# Substitutions in a minibinder against an Asn/Gln amidotransferase domain

The target is an Asn/Gln amidotransferase domain-containing protein from Bacteria candidate phyla, and the sequence used may be a single domain of it. All structures and binding outcomes here are computed predictions, not measurements.

Target sequence: MYKRQLLKSKDVQGEDFLITPENFAELINLIEQGKISSAAAKEVLREMFSKGADPSHIIEEKGLTQVSNAKDLDKIVEKVISDNKDAVEDIRKGKTTVIKFLVGKVMAESKGQANPQVAEKLLSEKLSN

Starting binder, 63 residues: ESEARRRQRERLRRSLRVAREKLRRSEERLKESEDDDAAREFYKEVIDFIKYGIKMMEEFARQ

Backbone model:
Amino acid sequence: MYKRQLLKSKDVQGEDFLITPENFAELINLIEQGKISSAAAKEVLREMFSKGADPSHIIEEKGLTQVSNAKDLDKIVEKVISDNKDAVEDIRKGKTTVIKFLVGKVMAESKGQANPQVAEKLLSEKLSN
Amino acid sequence: ESEARRRQRERLRRSLRVAREKLRRSEERLKESEDDDAAREFYKEVIDFIKYGIKMMEEFARQ
Repeated sequence: MYKRQLLKSKDVQGEDFLITPENFAELINLIEQGKISSAAAKEVLREMFSKGADPSHIIEEKGLTQVSNAKDLDKIVEKVISDNKDAVEDIRKGKTTVIKFLVGKVMAESKGQANPQVAEKLLSEKLSN
Repeated sequence: ESEARRRQRERLRRSLRVAREKLRRSEERLKESEDDDAAREFYKEVIDFIKYGIKMMEEFARQ
């Protein structure tokens, strides 16, 4: 059973905050699968030492998964298009450099987790109608 | 408790042993991939993380 209770705000004396071989290996596997960066994995490891939660719980709570799922990114892109109608009109009038402004908005909405090249491609596709 | 502390030390020792073995394996994979720039960069990332984890576990063990 991989589920552990998340120990927020509790006074813990280090007794329940152990790195296990299984949890350490899981972090390595996630890096190898491209699901988190090594920088994010370091943050997860620090939280495990202080809070004693499983890697998957910390990753979910802090939103550390790299956004490479086209469905999740698609929703963010559509929101950015809807929220920035004047920029969209500029692009459709031929100001294609404005697309980088929208990519910046996608990066902000995704908390920096989106792949900017994928975001630019999706924006170009949706706005070429 | 003394029993909880002993379990904690045993888990830490096992985790350090696994981390050091994973480091050795990753360093070997890096050497084996000298003609593959993408694989080399990838294993450097893994090695960097493992070294960070070993440092944290060793520091924790000193407390």

The site comprises a target loop, G14 to T20, and an adjoining helical surface. That surface has hydrophobic residues, including F24, L27, I28, I31, L45 and F49, along with polar ones such as E32, S38, K42 and R46. The binder meets it with two helices. Each variant carries one substitution in the working design, meaning the best design so far.

## 1. F49Y

Binder F49, on helix 2, lies among target F24, L27, I28, I31, A41, K42 and L45. Relative to the working design, F49Y makes a poorer predicted binder. Tyrosine keeps these contacts except for K42. Its hydroxyl gains no hydrogen bond to the target, so the likely cost is placing a polar group in greasy surroundings.

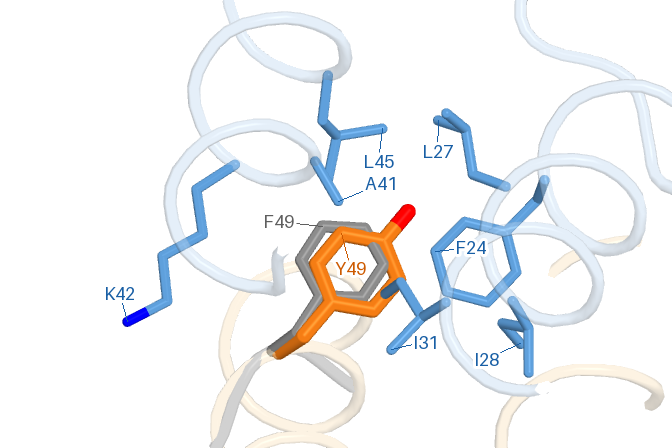
Binder F49Y among target F24, L27, I28, I31, A41, K42 and L45, with the old side chain gray, the new one orange and target residues blue. Dashes in these pictures mark polar contacts in a single prediction; the text goes by what most predictions agree on, which may be fewer bonds.

## 2. F60L

Near the end of helix 2, binder F60 rests against target F49. With F60L, modelled binding holds steady. Leucine reaches the same residue, which suggests this contact does not need an aromatic ring. The working design keeps F60.

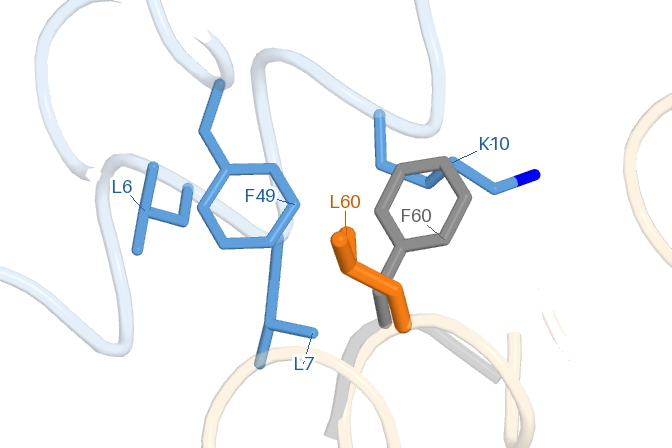
Binder F60L with target L6, L7, K10 and F49.

## 3. G53A

Binder G53, on helix 2, only grazes target F24 and L45. The prediction places G53A above the working design. The new methyl group meets target F24 and the pose shifts, bringing binder Q8 and R11 against the target loop at D16 and F17. Alanine probably fills a small gap, and it also favors a helix more than glycine does. G53A is carried forward.

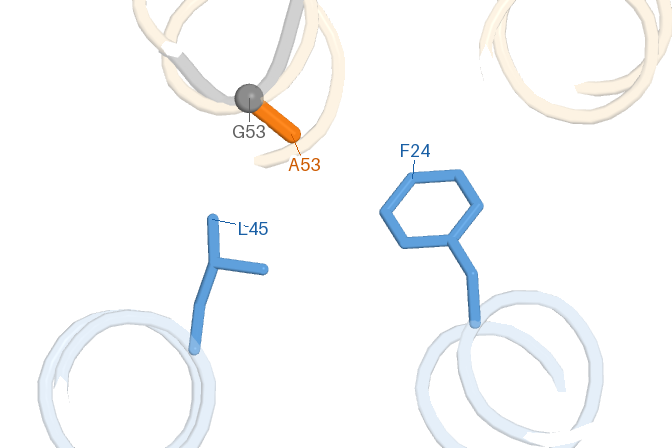
Binder G53A with target F24 and L45.

## 4. A19M

Binder A19, on helix 1, also touches target F24. A19M is predicted to bind far more loosely. Methionine reaches both F24 and I28 on the target, but binder Q8 and R11 lose contacts with the loop. The longer side chain may prop helix 1 out of its preferred position.

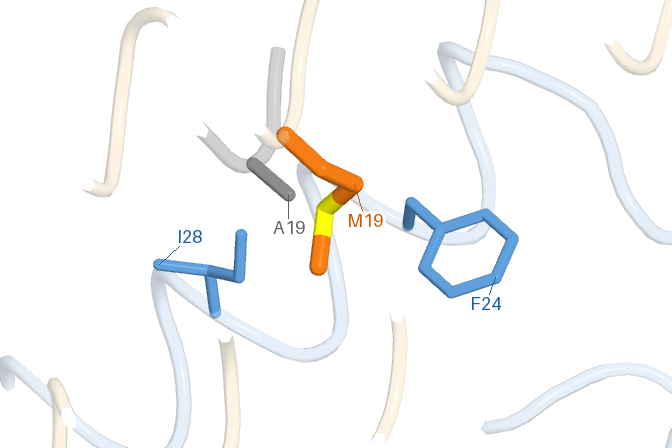
Binder A19M with target F24 and I28.

## 5. F42S

Binder F42, on helix 2, lies against target E32 and G34. Predicted binding under F42S is preserved. Serine only brushes target I31 and E32, while binder V46 picks up E32 and binder D48 hydrogen-bonds to target S38. The ring seems to contribute little, or its neighbors compensate. The substitution is not kept.

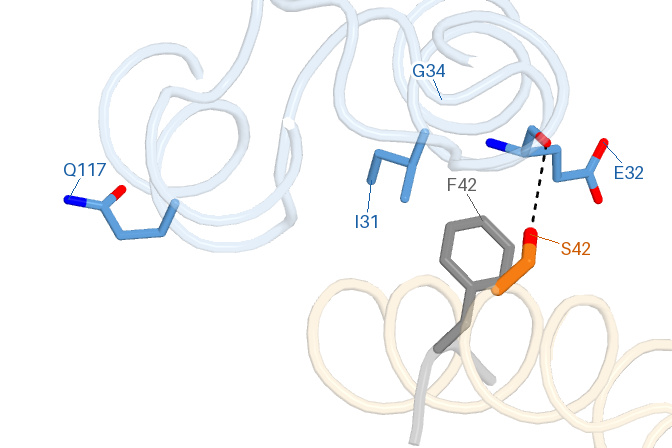
Binder F42S with target I31, E32, G34 and Q117.

## 6. A39S

Binder A39, on helix 2, makes only glancing contact with target Q117. A39S gives a predicted binder equivalent to the working design. Serine finds no lasting partner on the target, consistent with a peripheral position where an added hydroxyl matters little. A39 stays.

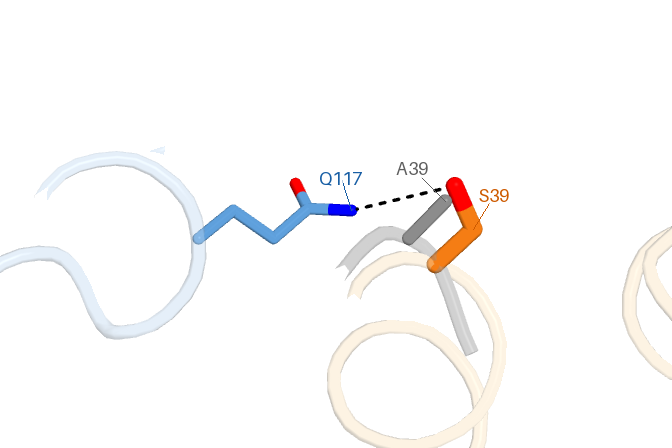
Binder A39S with target Q117.

## 7. S15F

Binder S15, on helix 1, sits against F17 in the target loop. With S15F, modelled binding drops. The ring touches target F17, I19 and F24, but binder Q8 loses its hydrogen bond to the F17 backbone and binder R11 leaves target T20. The added bulk probably disturbs the way helix 1 lies along the loop.

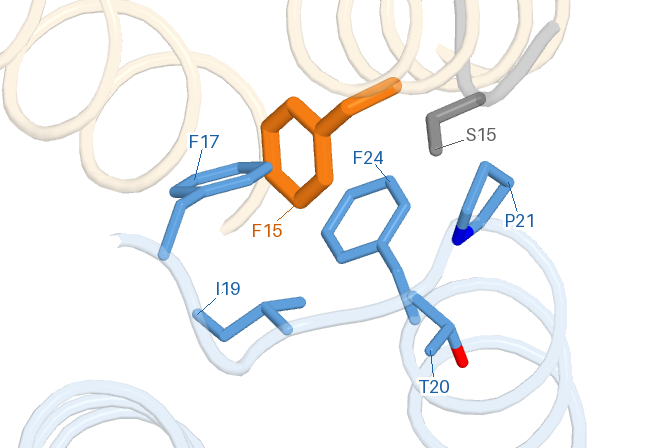
Binder S15F with target F17, I19, T20, P21 and F24.

## 8. S15L

Leucine now replaces the same serine beside target F17. S15L falls below the working design in predicted binding. It contacts target F17, I19, P21 and F24, yet the bond from binder Q8 to the F17 backbone disappears again, as does a salt bridge from binder R14 to target E22. Leucine, too, appears oversized here.

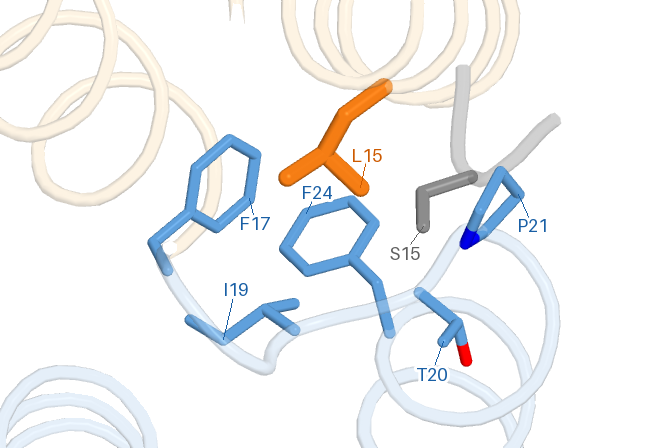
Binder S15L with target F17, I19, T20, P21 and F24.

## 9. A19L

Binder A19, which rests on target F24, becomes leucine. The variant is expected to bind much more weakly. Like methionine, leucine extends to target I28 while binder Q8 and R11 give up loop contacts. With both a flexible and a branched side chain faring this way, size is the likely problem.

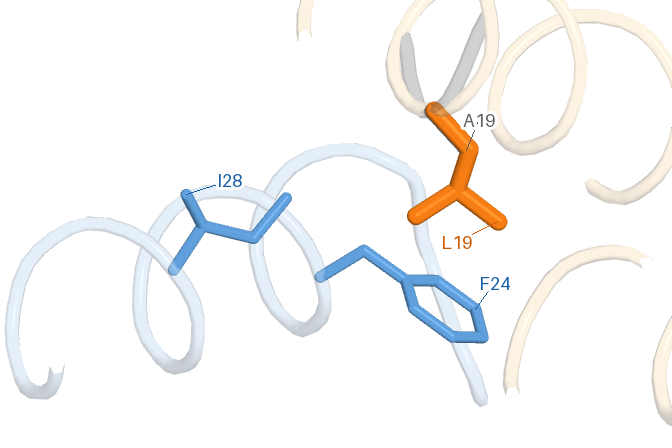
Binder A19L with target F24 and I28.

## 10. F49H

In the working design, binder F49 nestles among target L27, I31, A41, K42 and L45. Predicted binding under F49H is severely impaired. The model cannot place this binder reliably, so there are no new contacts to interpret. Histidine is smaller and more polar than phenylalanine, and together with tyrosine it suggests that this pocket prefers a wholly nonpolar ring.

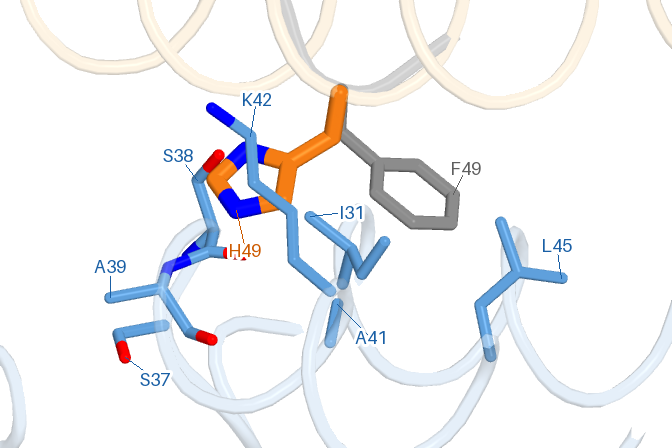
Binder F49H laid onto the earlier design's pose, with target I31, S37, S38, A39, A41, K42 and L45.

## 11. Q8Y

Binder Q8, on helix 1, hydrogen-bonds to the backbone of target E15 and F17 and lies against D16 and F17. Q8Y makes a far poorer predicted binder than the working design. The pose shifts: tyrosine contacts target F17, I19 and P21 and bonds to the I19 backbone, while binder R11 loses F17 and T20. The ring probably cannot reproduce the bonding geometry of glutamine's amide.

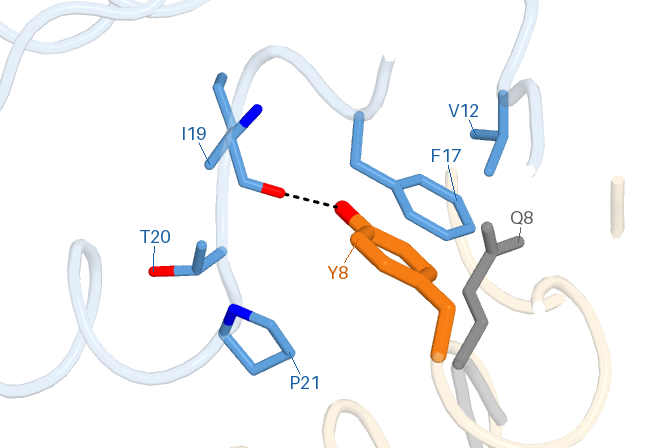
Binder Q8Y with target V12, F17, I19, T20 and P21.

## 12. V18A

Binder V18, on helix 1, covers part of target F24 and A25. With V18A, binding falls in the model. Alanine keeps no steady hold on the target, and the polar links from binder R14 to target E22 and binder K22 to target N29 also go. Valine's extra carbons seem necessary to reach this surface.

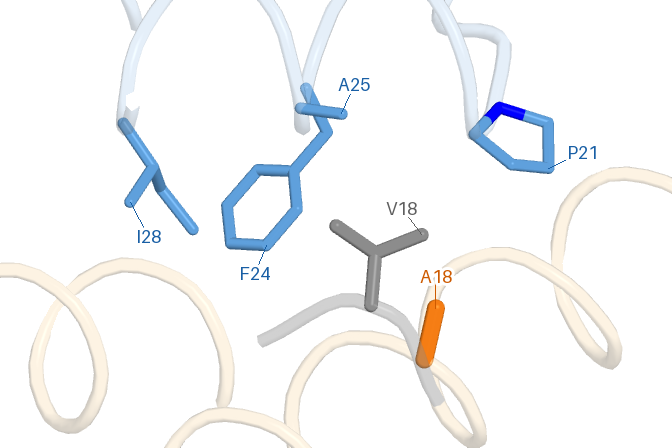
Binder V18A with target P21, F24, A25 and I28.

## 13. Q8K

Lysine replaces binder Q8, the hydrogen-bond partner of the target backbone at E15 and F17. The prediction puts Q8K below the working design. Lysine forms a salt bridge with target D16 but makes neither backbone bond. An exposed charge pair is apparently a poor trade for an amide, which can both donate and accept hydrogen bonds.

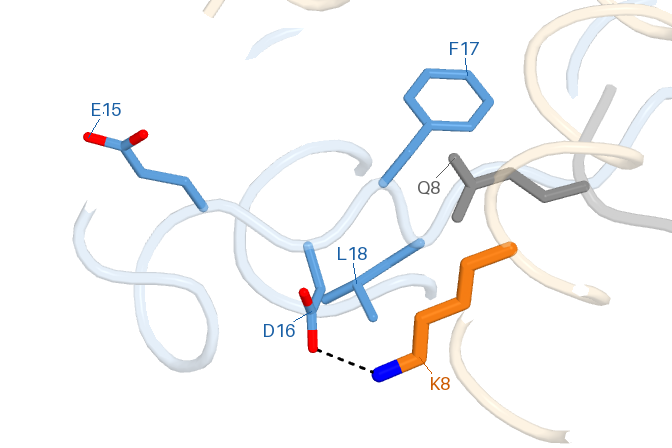
Binder Q8K with target E15, D16, F17 and L18.

## 14. A53L

Binder A53 presents its methyl group to target F24. A53L is computed to bind far less tightly. Leucine touches target F24, I28 and L45, but binder Q8 and R11 both lose their hydrogen bonds to the target F17 backbone. The gap here seems to fit a methyl group, with leucine acting as a wedge.

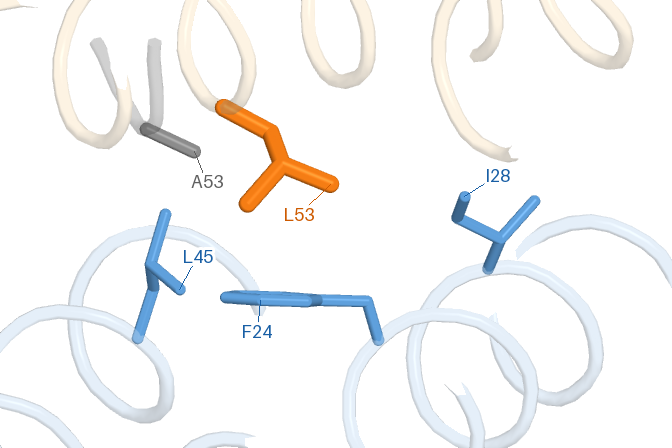
Binder A53L with target F24, I28 and L45.

## 15. S15Q

Binder S15, next to target F17, becomes glutamine. Modelled binding under S15Q is greatly impaired. Glutamine bonds to the target I19 backbone and touches I19, T20 and P21, while binder Q8, R11 and R14 each lose a contact. As with phenylalanine and leucine, a long side chain probably unsettles helix 1, though the contacts do not explain why this penalty is larger.

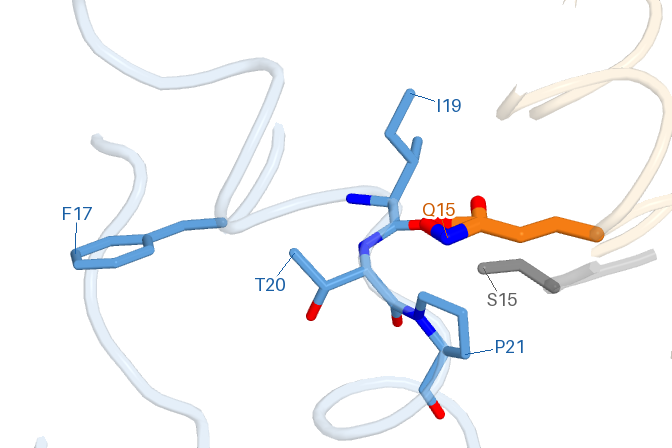
Binder S15Q with target F17, I19, T20 and P21.

## 16. S15T

Threonine replaces binder S15 at its contact with target F17. Relative to the working design, S15T makes a better predicted binder. T15 touches target F17, P21 and F24 and hydrogen-bonds to the I19 backbone. The bond from binder Q8 to target F17 survives, although salt bridges to target E22 and E32 are lost. Threonine likely adds nonpolar contact while staying compact enough to spare the loop. S15T is carried forward alongside G53A.

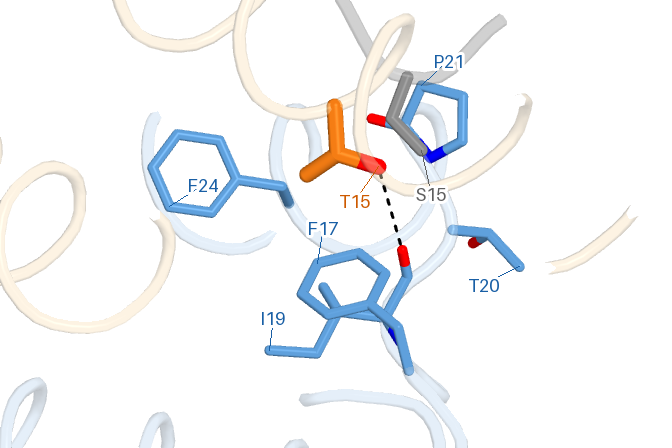
Binder S15T with target F17, I19, T20, P21 and F24.

## 17. V46D

Binder V46, on helix 2, just brushes target I31. With V46D, predicted binding declines. The aspartate sits close to target E32, and binder T15 loses its bond to the target I19 backbone. Repulsion between the two carboxylates is the likely cause, showing that a position with little contact can still be sensitive to charge.

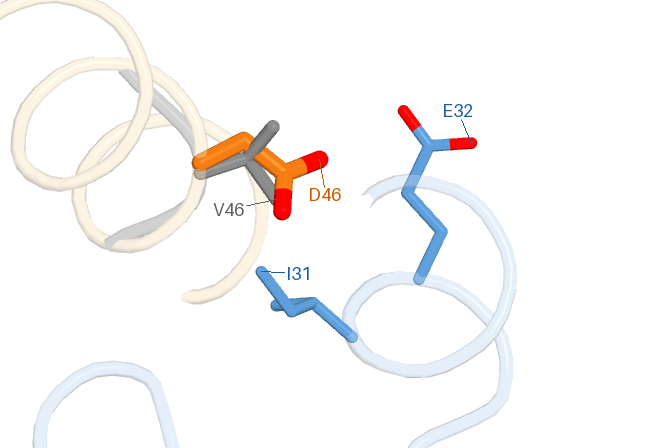
Binder V46D with target I31 and E32.

## 18. F60W

Binder F60 now lies against target E15, D16, F17 and F49. The model places F60W level with the working design. Tryptophan holds D16 and F17 while giving up the others. Along with the earlier leucine variant, this suggests a site tolerant of different large hydrophobic side chains. F60 stays.

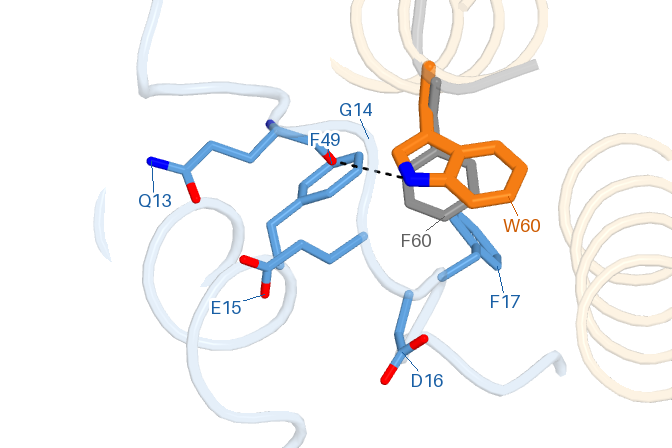
Binder F60W with target Q13, G14, E15, D16, F17 and F49.

## 19. E45D

Binder E45, on helix 2, hydrogen-bonds to target S38. E45D is predicted to bind about as tightly as the working design. The shorter aspartate only skims target S38 and Q117, so that hydrogen bond probably adds little, perhaps because water competes for it. The substitution is not kept.

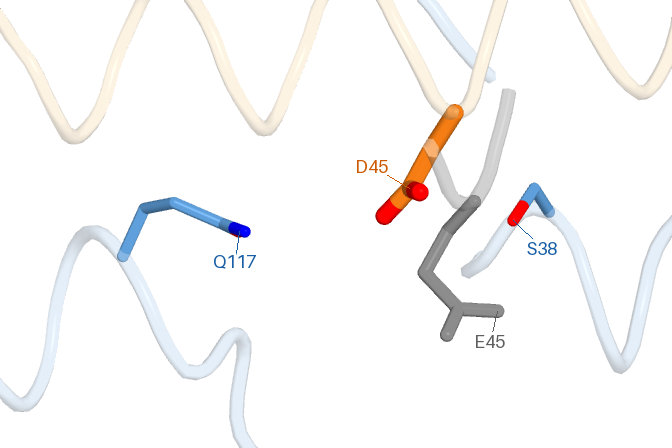
Binder E45D with target S38 and Q117.

## What this target wants from a binder

The best design overall carries G53A and S15T. Its predicted binding is far better than that of the starting binder, and its interface is modelled with confidence.

Final binder: ESEARRRQRERLRRTLRVAREKLRRSEERLKESEDDDAAREFYKEVIDFIKYAIKMMEEFARQ

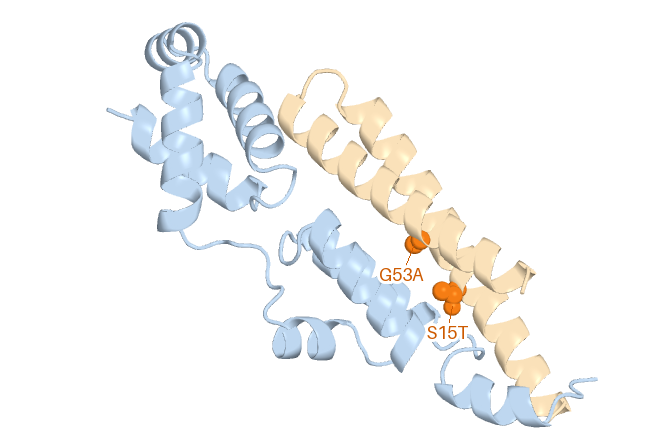
The final complex, with the target pale blue, the binder pale orange and the side chains that differ from the start as orange spheres.

The predictions favor a nonpolar anchor on helix 2. Binder F49 fills the pocket lined by target L27, I28, I31, A41, K42 and L45, where phenylalanine is preferred over more polar rings. Binder I50, Y52, M56 and M57 also contact the target, but their contributions are untested.

Around target F24, the predictions favor small, closely fitting side chains: alanine at binder positions 19 and 53, and threonine at 15. Binder position 18, beside target P21 and A25, does better with valine than with alanine. Along the target loop, the favored arrangement has binder Q8 and R11 bonding to the F17 backbone and binder T15 to the I19 backbone, with glutamine preferred at position 8 over lysine or tyrosine.

Binder positions 39, 42, 45 and 60 tolerate the substitutions tried, with no predicted gain. The predictions argue against polar groups at binder position 49, a negative charge at 46 near target E32, and bulk at 15, 19 or 53. Larger residues at those three positions touch more of the target, but each time at the expense of contacts between helix 1 and the target loop.